Q: What is the starting design, and how does it sit on its target?

A: It is a 93-residue minibinder against a DUF4426 domain-containing protein from an unclassified Massilia.

Target, possibly one domain of the protein: MHITSWTFALALLALPATSWSQAHEQQFGAYTLHSSTVGSENLSPRTAREHGIERSPTRAVLNVTLSKDKQTIPAQVDVSARSLTGQTRQIGMQETRTGNDVSYTGSYEFDHGEVLDFTIHATPRGSDKVLSMAYRERMWGPGDLPEPAPRQGVPD

Starting binder: MFKRFEIKAKSFNEAIKKVKEIVEKAGLKSEDVPTPSGVIIEAAGDDEFDEEDGLYDIIADVFKDGDIYVANLYVAKSLEEKVKKLIEEVASQ

This is the structural model for those sequences.
């Protein structure tokens, strides 16, 4: 089952430094494939709403870029995650453009503390050759989360 | 542009053999790259294979999915029809 989010536009997310972010990068000649994962609760409520992402302790947001010579370029992107128990989930990725930048964003539910093996495959637009990056992440648990920030508008 | 195909098998060895047969019949050279959950098989023509740019004509991600083993093949568009026929041949084995 593919979860398709037709509301994603996350290319310009400035992810908080205290977030549950994990990032991976691999260079392929002039190409660089970059992947980052953050907790959905690290998005501002406004950003989450604009992109149709439900903020929750168990939803993660994955952003993938392919760049050539430090400029992000369009690509076909496919992402899967596999648990140690052998269960595979495909992460629906949506293209997001902001100015001259392009990225691919998806979200997925996870179990706190589980280990997921990610495989990302990408093909630059105009090419039919494939890039591949694989890595393992341990998803955060409740004890890894900072206490939520106070809500805006506290005086009322 | 790539096309994704799925091959199911009863074991890692069977999945790898099916992928290697497809790659060989497509005229490509391959190498196996171990991953935490299985293996990735990367394939390209001989003249392109030793280029360390990471661009391949076929990449196969081989892993266990529940009770079966799966190879997801990511195939260059120019090889799509050839690989589709080869998959059908291998699936009949």
């Amino acid at each position: 089952m593919h979860i398709t989010s037709w509301t994603f536009a996350l290319a310009l997310l400035a992810l908080p430094a205290t977030s549950w972010s994990q990032a991976h990068e691999q260079q392929f000649g002039a190409y660089t494939l970059h992947s980052s994962t953050v907790g959905s609760e690290n998005l501002s409520p406004r950003t989450a709403r604009e992109h149709g992402i439900e903020r929750s302790p168990t939803r993660a947001v994955l952003n993938v870029t392919l760049s050539k010579d430090k400029q992000t370029i369009p690509a076909q992107v496919d992402v899967s995650a596999r648990s140690l128990t052998g269960q595979t989930r495909q992460i629906g990725m949506q293209e997001t453009r902001t100015g001259n930048d392009v990225s691919y964003t998806g979200s997925y539910e996870f179990d706190h503390g589980e280990v997921l093996d990610f495989t990302i495959h990408a093909t630059p637009r105009g090419s039919d050759k494939v890039l591949s990056m694989a890595y393992r992440e341990r998803m955060w648990g409740p004890g890894d989360l900072p206490e939520p920030a106070p809500r805006q508008g506290v005086p009322d | 542009m790539f096309k994704r195909f799925e091959i199911k098998a009863k074991s890692f060895n069977e999945a790898i053999k099916k992928v290697k047969e497809i790659v060989e019949k497509a005229g490509l050279k391959s190498e196996d790259v171990p991953t935490p959950s299985g293996v990735i098989i990367e394939a390209a023509g001989d003249d392109e294979f030793d280029e360390e740019d990471g661009l391949y004509d076929i990449i196969a991600d081989v892993f266990k999915d529940g009770d079966i083993y799966v190879a997801n093949l990511y195939v260059a568009k120019s090889l799509e029809e050839k690989v589709k026929k080869l998959i059908e041949e291998v699936a009949s084995q």

Every structure and binding effect here is computed by a prediction model, not measured.

The binder lies across the target's strands. Its Y56, in strand 4, pairs backbones with target V130, and its M1 does the same with target S127. Binder F2 and Y74 cover the patch around target D78 and V130. Binder E48 and D57 form salt bridges with target K129, while binder D61 forms one with target R82.

Q: Up, down or flat: how does the G45T, I59P variant affect predicted binding?

A: Down. Loop residue G45 has no steady target contact, while I59 in strand 4 rests against target V130 and S132. The model cannot place this variant reliably, so neither swap can be singled out.

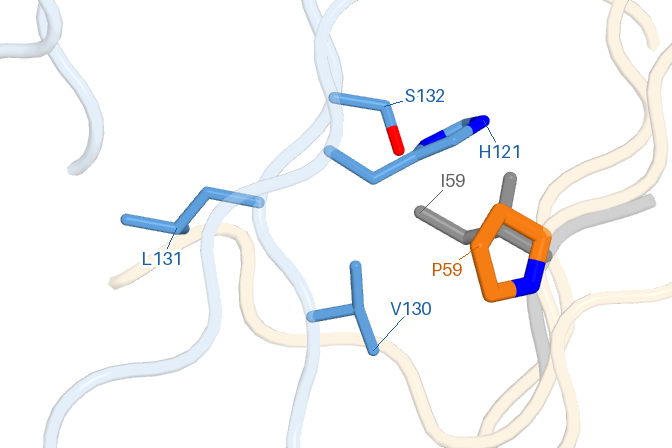
I59P beside target H121, V130, L131 and S132, with the old side chain gray, the new one orange and target residues blue. These views use one predicted model apiece and draw its polar contacts as dashes; the description keeps to bonds found in a majority of the models.

Q: Is predicted binding gained or reduced with S37G and E48V?

A: Reduced, and the pose becomes uncertain. Loop residue S37 hydrogen-bonds to target R82, and E48 in helix 2 pairs with target K129. Glycine has no hydroxyl and valine no charge, so either loss could matter.

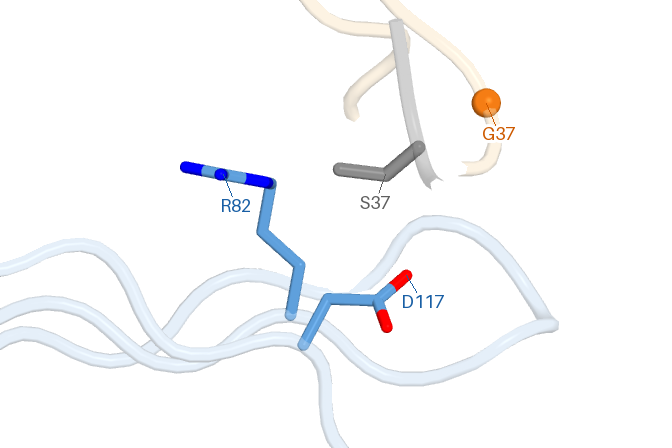
S37G overlaid on the earlier pose, near target R82 and D117.

Q: Is binding lost with M1Y and I59F?

A: Yes, it is predicted to decline, with no dependable pose. M1 bonds through its backbone, which tyrosine could also do. Phenylalanine may be too bulky for I59's place against target V130 and S132, though that is only an inference.

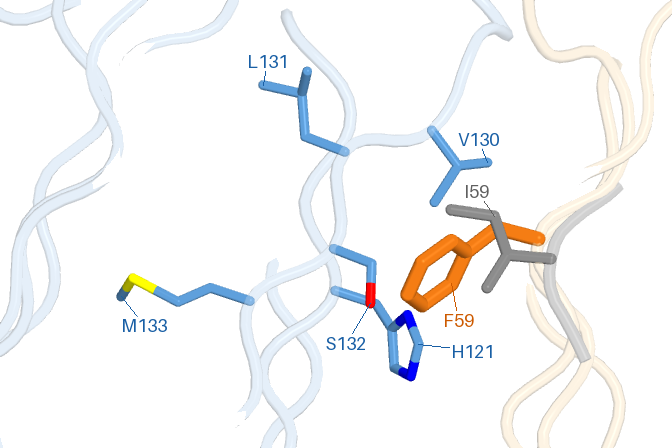
I59F on the earlier pose, with target H121 and V130 through M133.

Q: Would I40L, L55E and D65E make the binder better?

A: Probably not; the prediction looks worse and the placement is unclear. Strand residues I40 and D65 only graze the target. Loop residue L55 lies against target K129 and L131, where glutamate may be a poor substitute for a hydrophobic side chain.

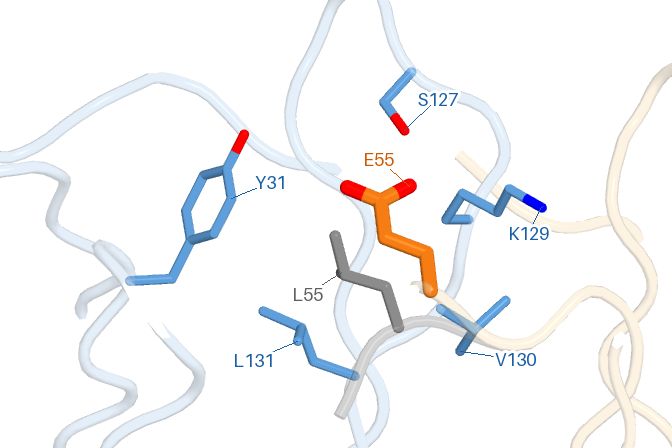
L55E on the earlier pose, among target Y31, K129 and L131.

Q: Up, down or flat for E52R, Y56L and K64G?

A: Down, the model predicts, without settling on a pose. E52 and K64 merely brush target G29 and G86, respectively. Y56 makes the backbone pairing with target V130, and losing its ring or putting flexible glycine at 64 might unsettle strand 4.

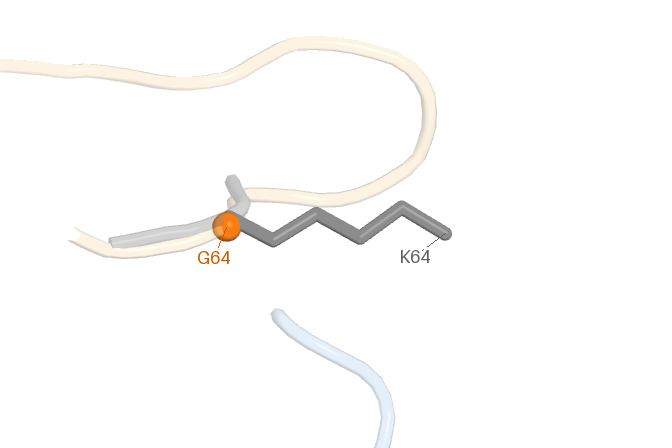
K64G on the earlier pose, with no target residue close enough to draw.

Q: Is predicted binding gained or reduced with E52D and I59P?

A: Gained, making this the incumbent. Loop residue D52 has no steady target contact. P59 sits against target H121 and V130 instead of V130 and S132, and its compact ring may suit that spot. Binder T35 and P36 pick up target A134 and Y135, though binder Y74 leaves V130. Since I59P fared worse alongside G45T, its partner swap evidently matters.

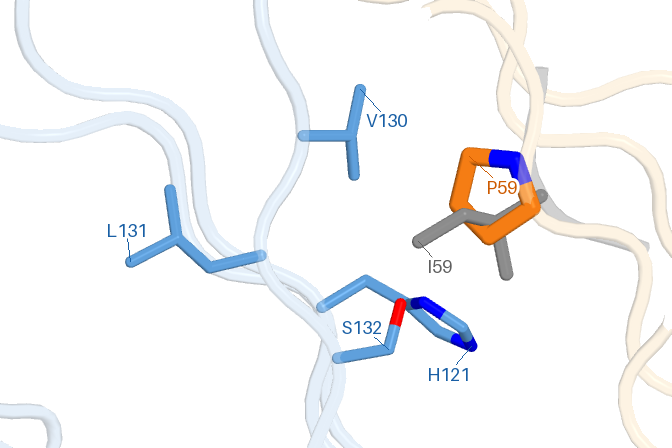
I59P with target H121, V130, L131 and S132.

Q: Is binding lost with D57N, F63M and S78D?

A: Yes, the predicted decline is steep, and no reliable pose emerges. In strand 4, D57N removes the charge facing target K129, and F63M removes the ring against target R82. In helix 3, S78D puts an acid where serine hydrogen-bonds to target D128, inviting repulsion. Any of these could contribute.

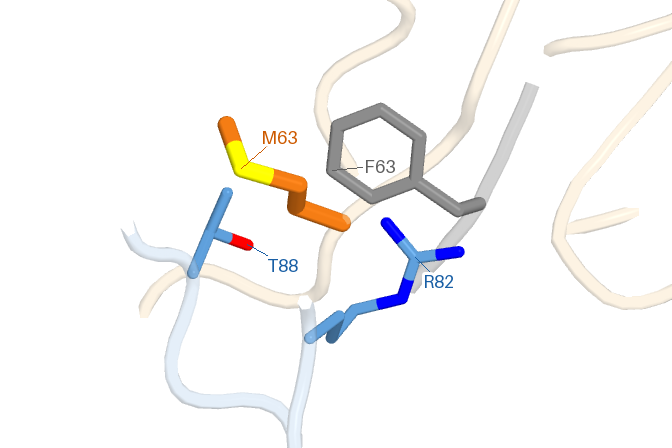
F63M on the earlier pose, near target R82 and T88.

Q: Would K18L and E42Q make the binder better?

A: Probably, yes; the prediction is far better, and both swaps join the incumbent. Position 18 in helix 1 has no steady target contact either way, and Q42 in strand 3 only begins to skim target S132. Hydrogen bonds to target T88 and D128 actually drop out, so the contacts don't explain the gain.

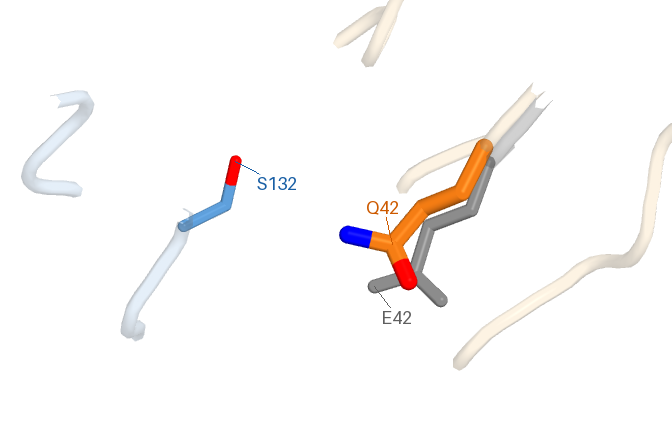
E42Q next to target S132.

Q: Up, down or flat for E48Q and G54E?

A: Down, by prediction. In its loop, E54 reaches further than glycine, hydrogen-bonding to target Q26 and touching target F28. But neutral Q48 gives up the salt bridge with target K129, and binder S37 loses its bond to target R82. Those losses seem to outweigh the additions.

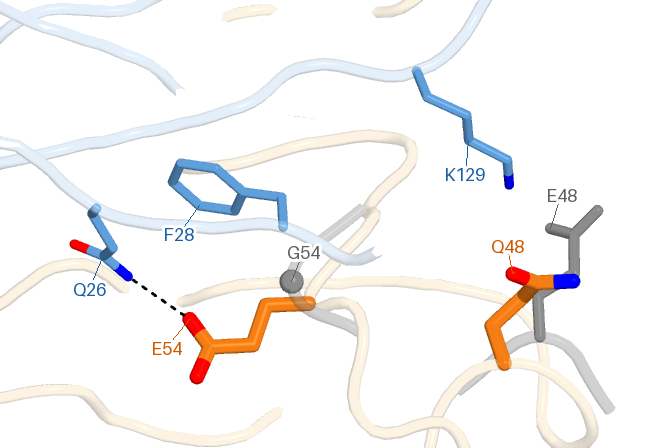
G54E and E48Q with target Q26, F28 and K129.

Q: Is predicted binding gained or reduced with G45T and N72Q?

A: Neither; it is about the same, so the incumbent stays. T45 makes no steady contact, and Q72 in strand 5 grazes target R82 as well as Q90. Binder R4 gains bonds to target D78 and Q90, with no evident net benefit.

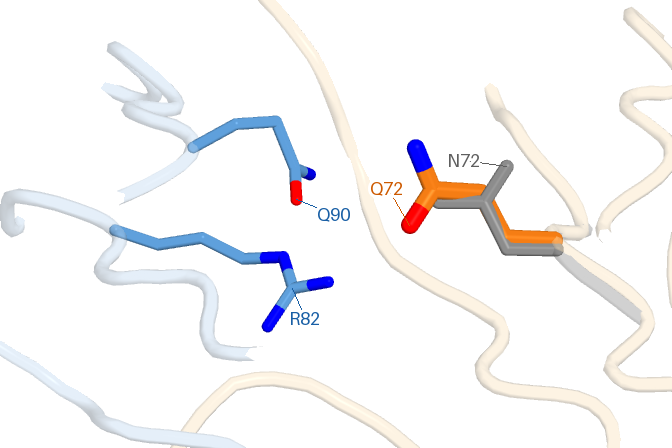
N72Q near target R82 and Q90.

Q: Is binding lost with F2M and F63L?

A: Yes, it is predicted to fall sharply, leaving the pose in doubt. F2 in strand 1 spreads over target Q76, D78, A122, T123 and V130, while F63 leans on target R82. Both replacements stay hydrophobic, which suggests that a flat ring matters at one or both sites.

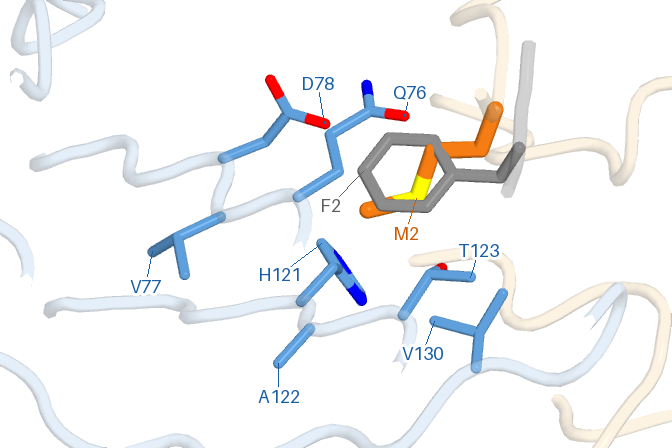
F2M among target Q76, D78, A122, T123 and V130.

Q: Would M1K and Y56W make the binder better?

A: Probably not; the prediction looks far worse, with no trustworthy placement. M1 touches target Q76, and both positions make backbone bonds, to target S127 and V130 respectively. A new charge or a larger ring might disturb that alignment, but the cause is unresolved.

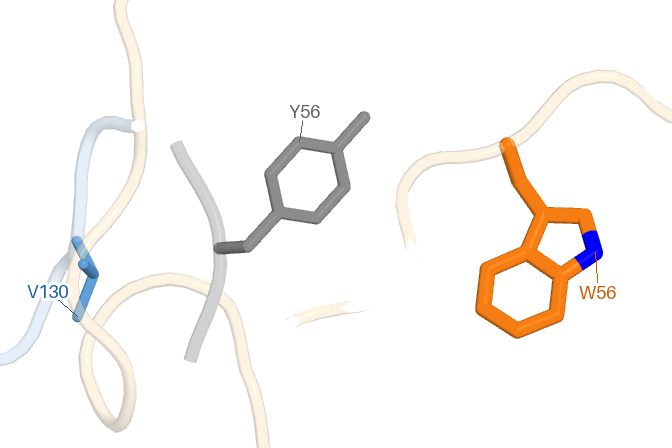
Y56W on the earlier pose, beside target V130.

Q: Up, down or flat for S37W and L55E?

A: Far down in the prediction, and the model finds no convincing pose. Tryptophan may crowd the space by target R82 and D117 where serine hydrogen-bonds. L55E again puts a charge in place of leucine, which now nestles among target Y31, K129 and L131.

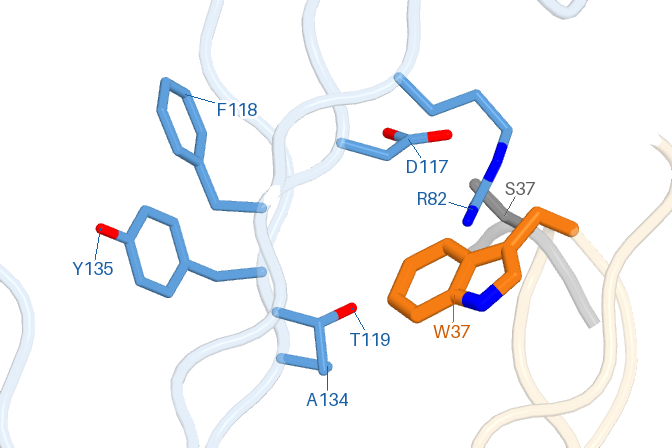
S37W on the earlier pose, near target R82, D117, T119 and A134.

Q: Is predicted binding gained or reduced with D57K and Y74N?

A: Greatly reduced, with an uncertain pose. D57K turns the salt bridge partner of target K129 into a like charge. Y74N removes the strand 5 ring that lies against target D78 and H121, along with the hydroxyl that bonds to D78. Both are plausible causes.

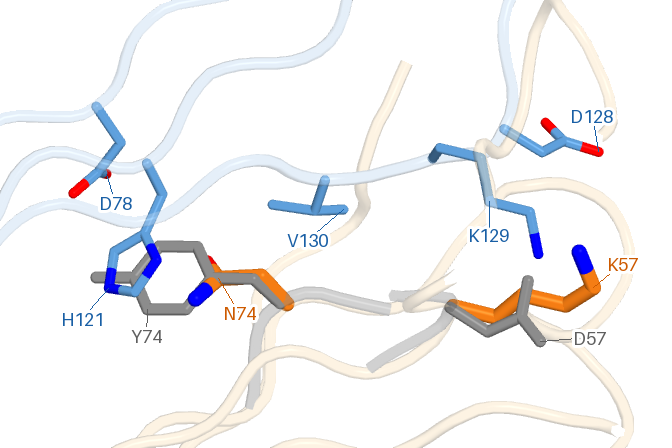
Y74N and D57K on the earlier pose, with target D78, H121 and K129.

Q: Is binding lost with E24K, P36E and K77E?

A: No, a gain is predicted, and all three enter the incumbent. Loop residue E36 trades proline's contacts with target D117 and Y135 for a salt bridge with target R136, a plausible source of the gain. Binder D61 shifts its hydrogen bond from target T119 to H121. K24 in helix 1 has no steady contact, and E77 in helix 3 sits near the like charge of target D128.

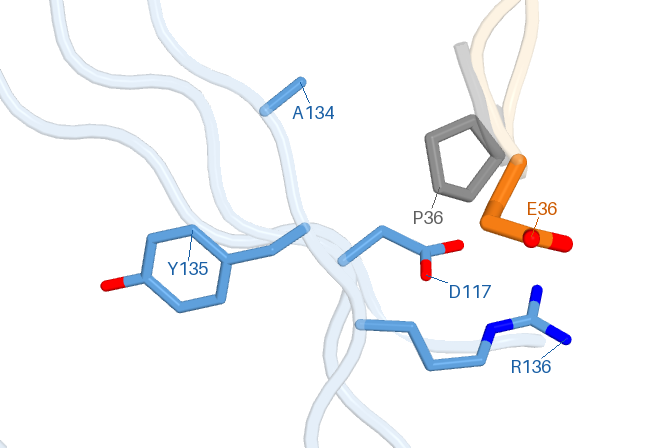
P36E with target D117, A134, Y135 and R136.

Q: Would Y74Q and A76H make the binder better?

A: Probably not; the prediction looks far worse. In strand 5, Q74 still touches target D78 and H121 but loses the hydrogen bond to D78, while H76 meets target D128 as alanine does. Binder M1 loses its backbone bond to target S127, and binder D57 ends up near acidic D128. The larger histidine or the missing tyrosine may be shifting the fit.

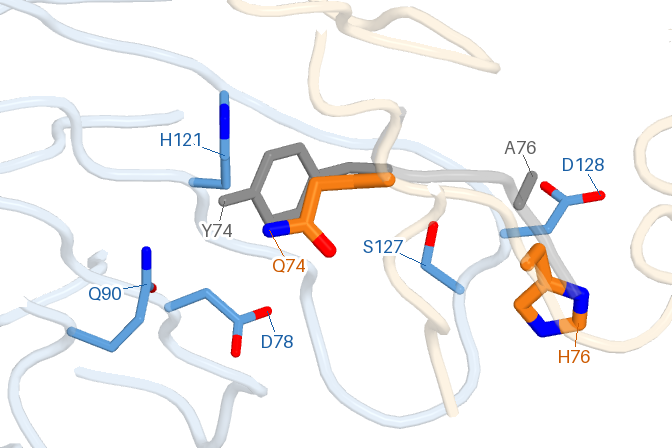
Y74Q and A76H near target D78, H121 and D128.

Q: Up, down or flat for F2K and F63Y?

A: Down, as modelled. Y63 keeps phenylalanine's contacts with target R82 and T88. K2 bonds to the backbone of target D128 but leaves target D78 and H121, while the binder's M1 and Y74 lose their hydrogen bonds to the target. That points toward the missing ring at position 2, without isolating it.

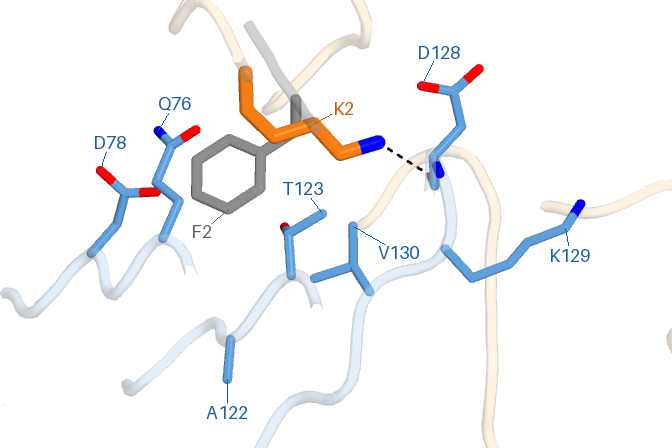
F2K among target Q76, D78, T123, D128 and V130.

Q: Which design comes out best overall?

A: The incumbent carrying K18L, E24K, P36E, E42Q, E52D, I59P and K77E. Its predicted binding is far better than the starting design's, and its interface is modelled with confidence.

Final binder: MFKRFEIKAKSFNEAIKLVKEIVKKAGLKSEDVPTESGVIIQAAGDDEFDEDDGLYDIPADVFKDGDIYVANLYVAESLEEKVKKLIEEVASQ

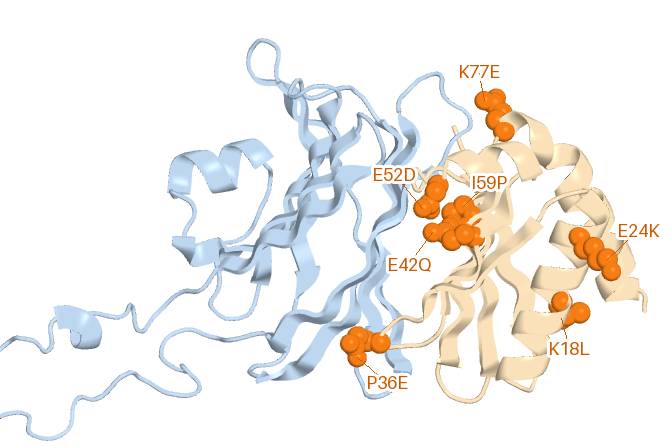
The final complex, target pale blue and binder pale orange, with side chains changed from the start as orange spheres.

Q: What does this target want from a binder?

A: The predictions favor backbone pairing from binder Y56 and M1 to target V130 and S127, with aromatic F2 and Y74 over target D78 and H121. They favor compact P59 by target H121 and V130, hydrophobic L55 by target Y31 and L131, and a ring at 63 against target R82.

Among polar contacts, they favor acidic E48 and D57 facing target K129, E36 facing target R136, and D61 by target H121. Small hydroxyl side chains suit 37 and 78, which bond to target R82 and D128.

The changes to avoid, judging by the variants predicted to bind less well, are removing those rings, neutralizing the partners of target K129, charging position 55, and adding bulk at 37, 56, 59 or 76. Because every swap comes with others, these preferences remain inferences.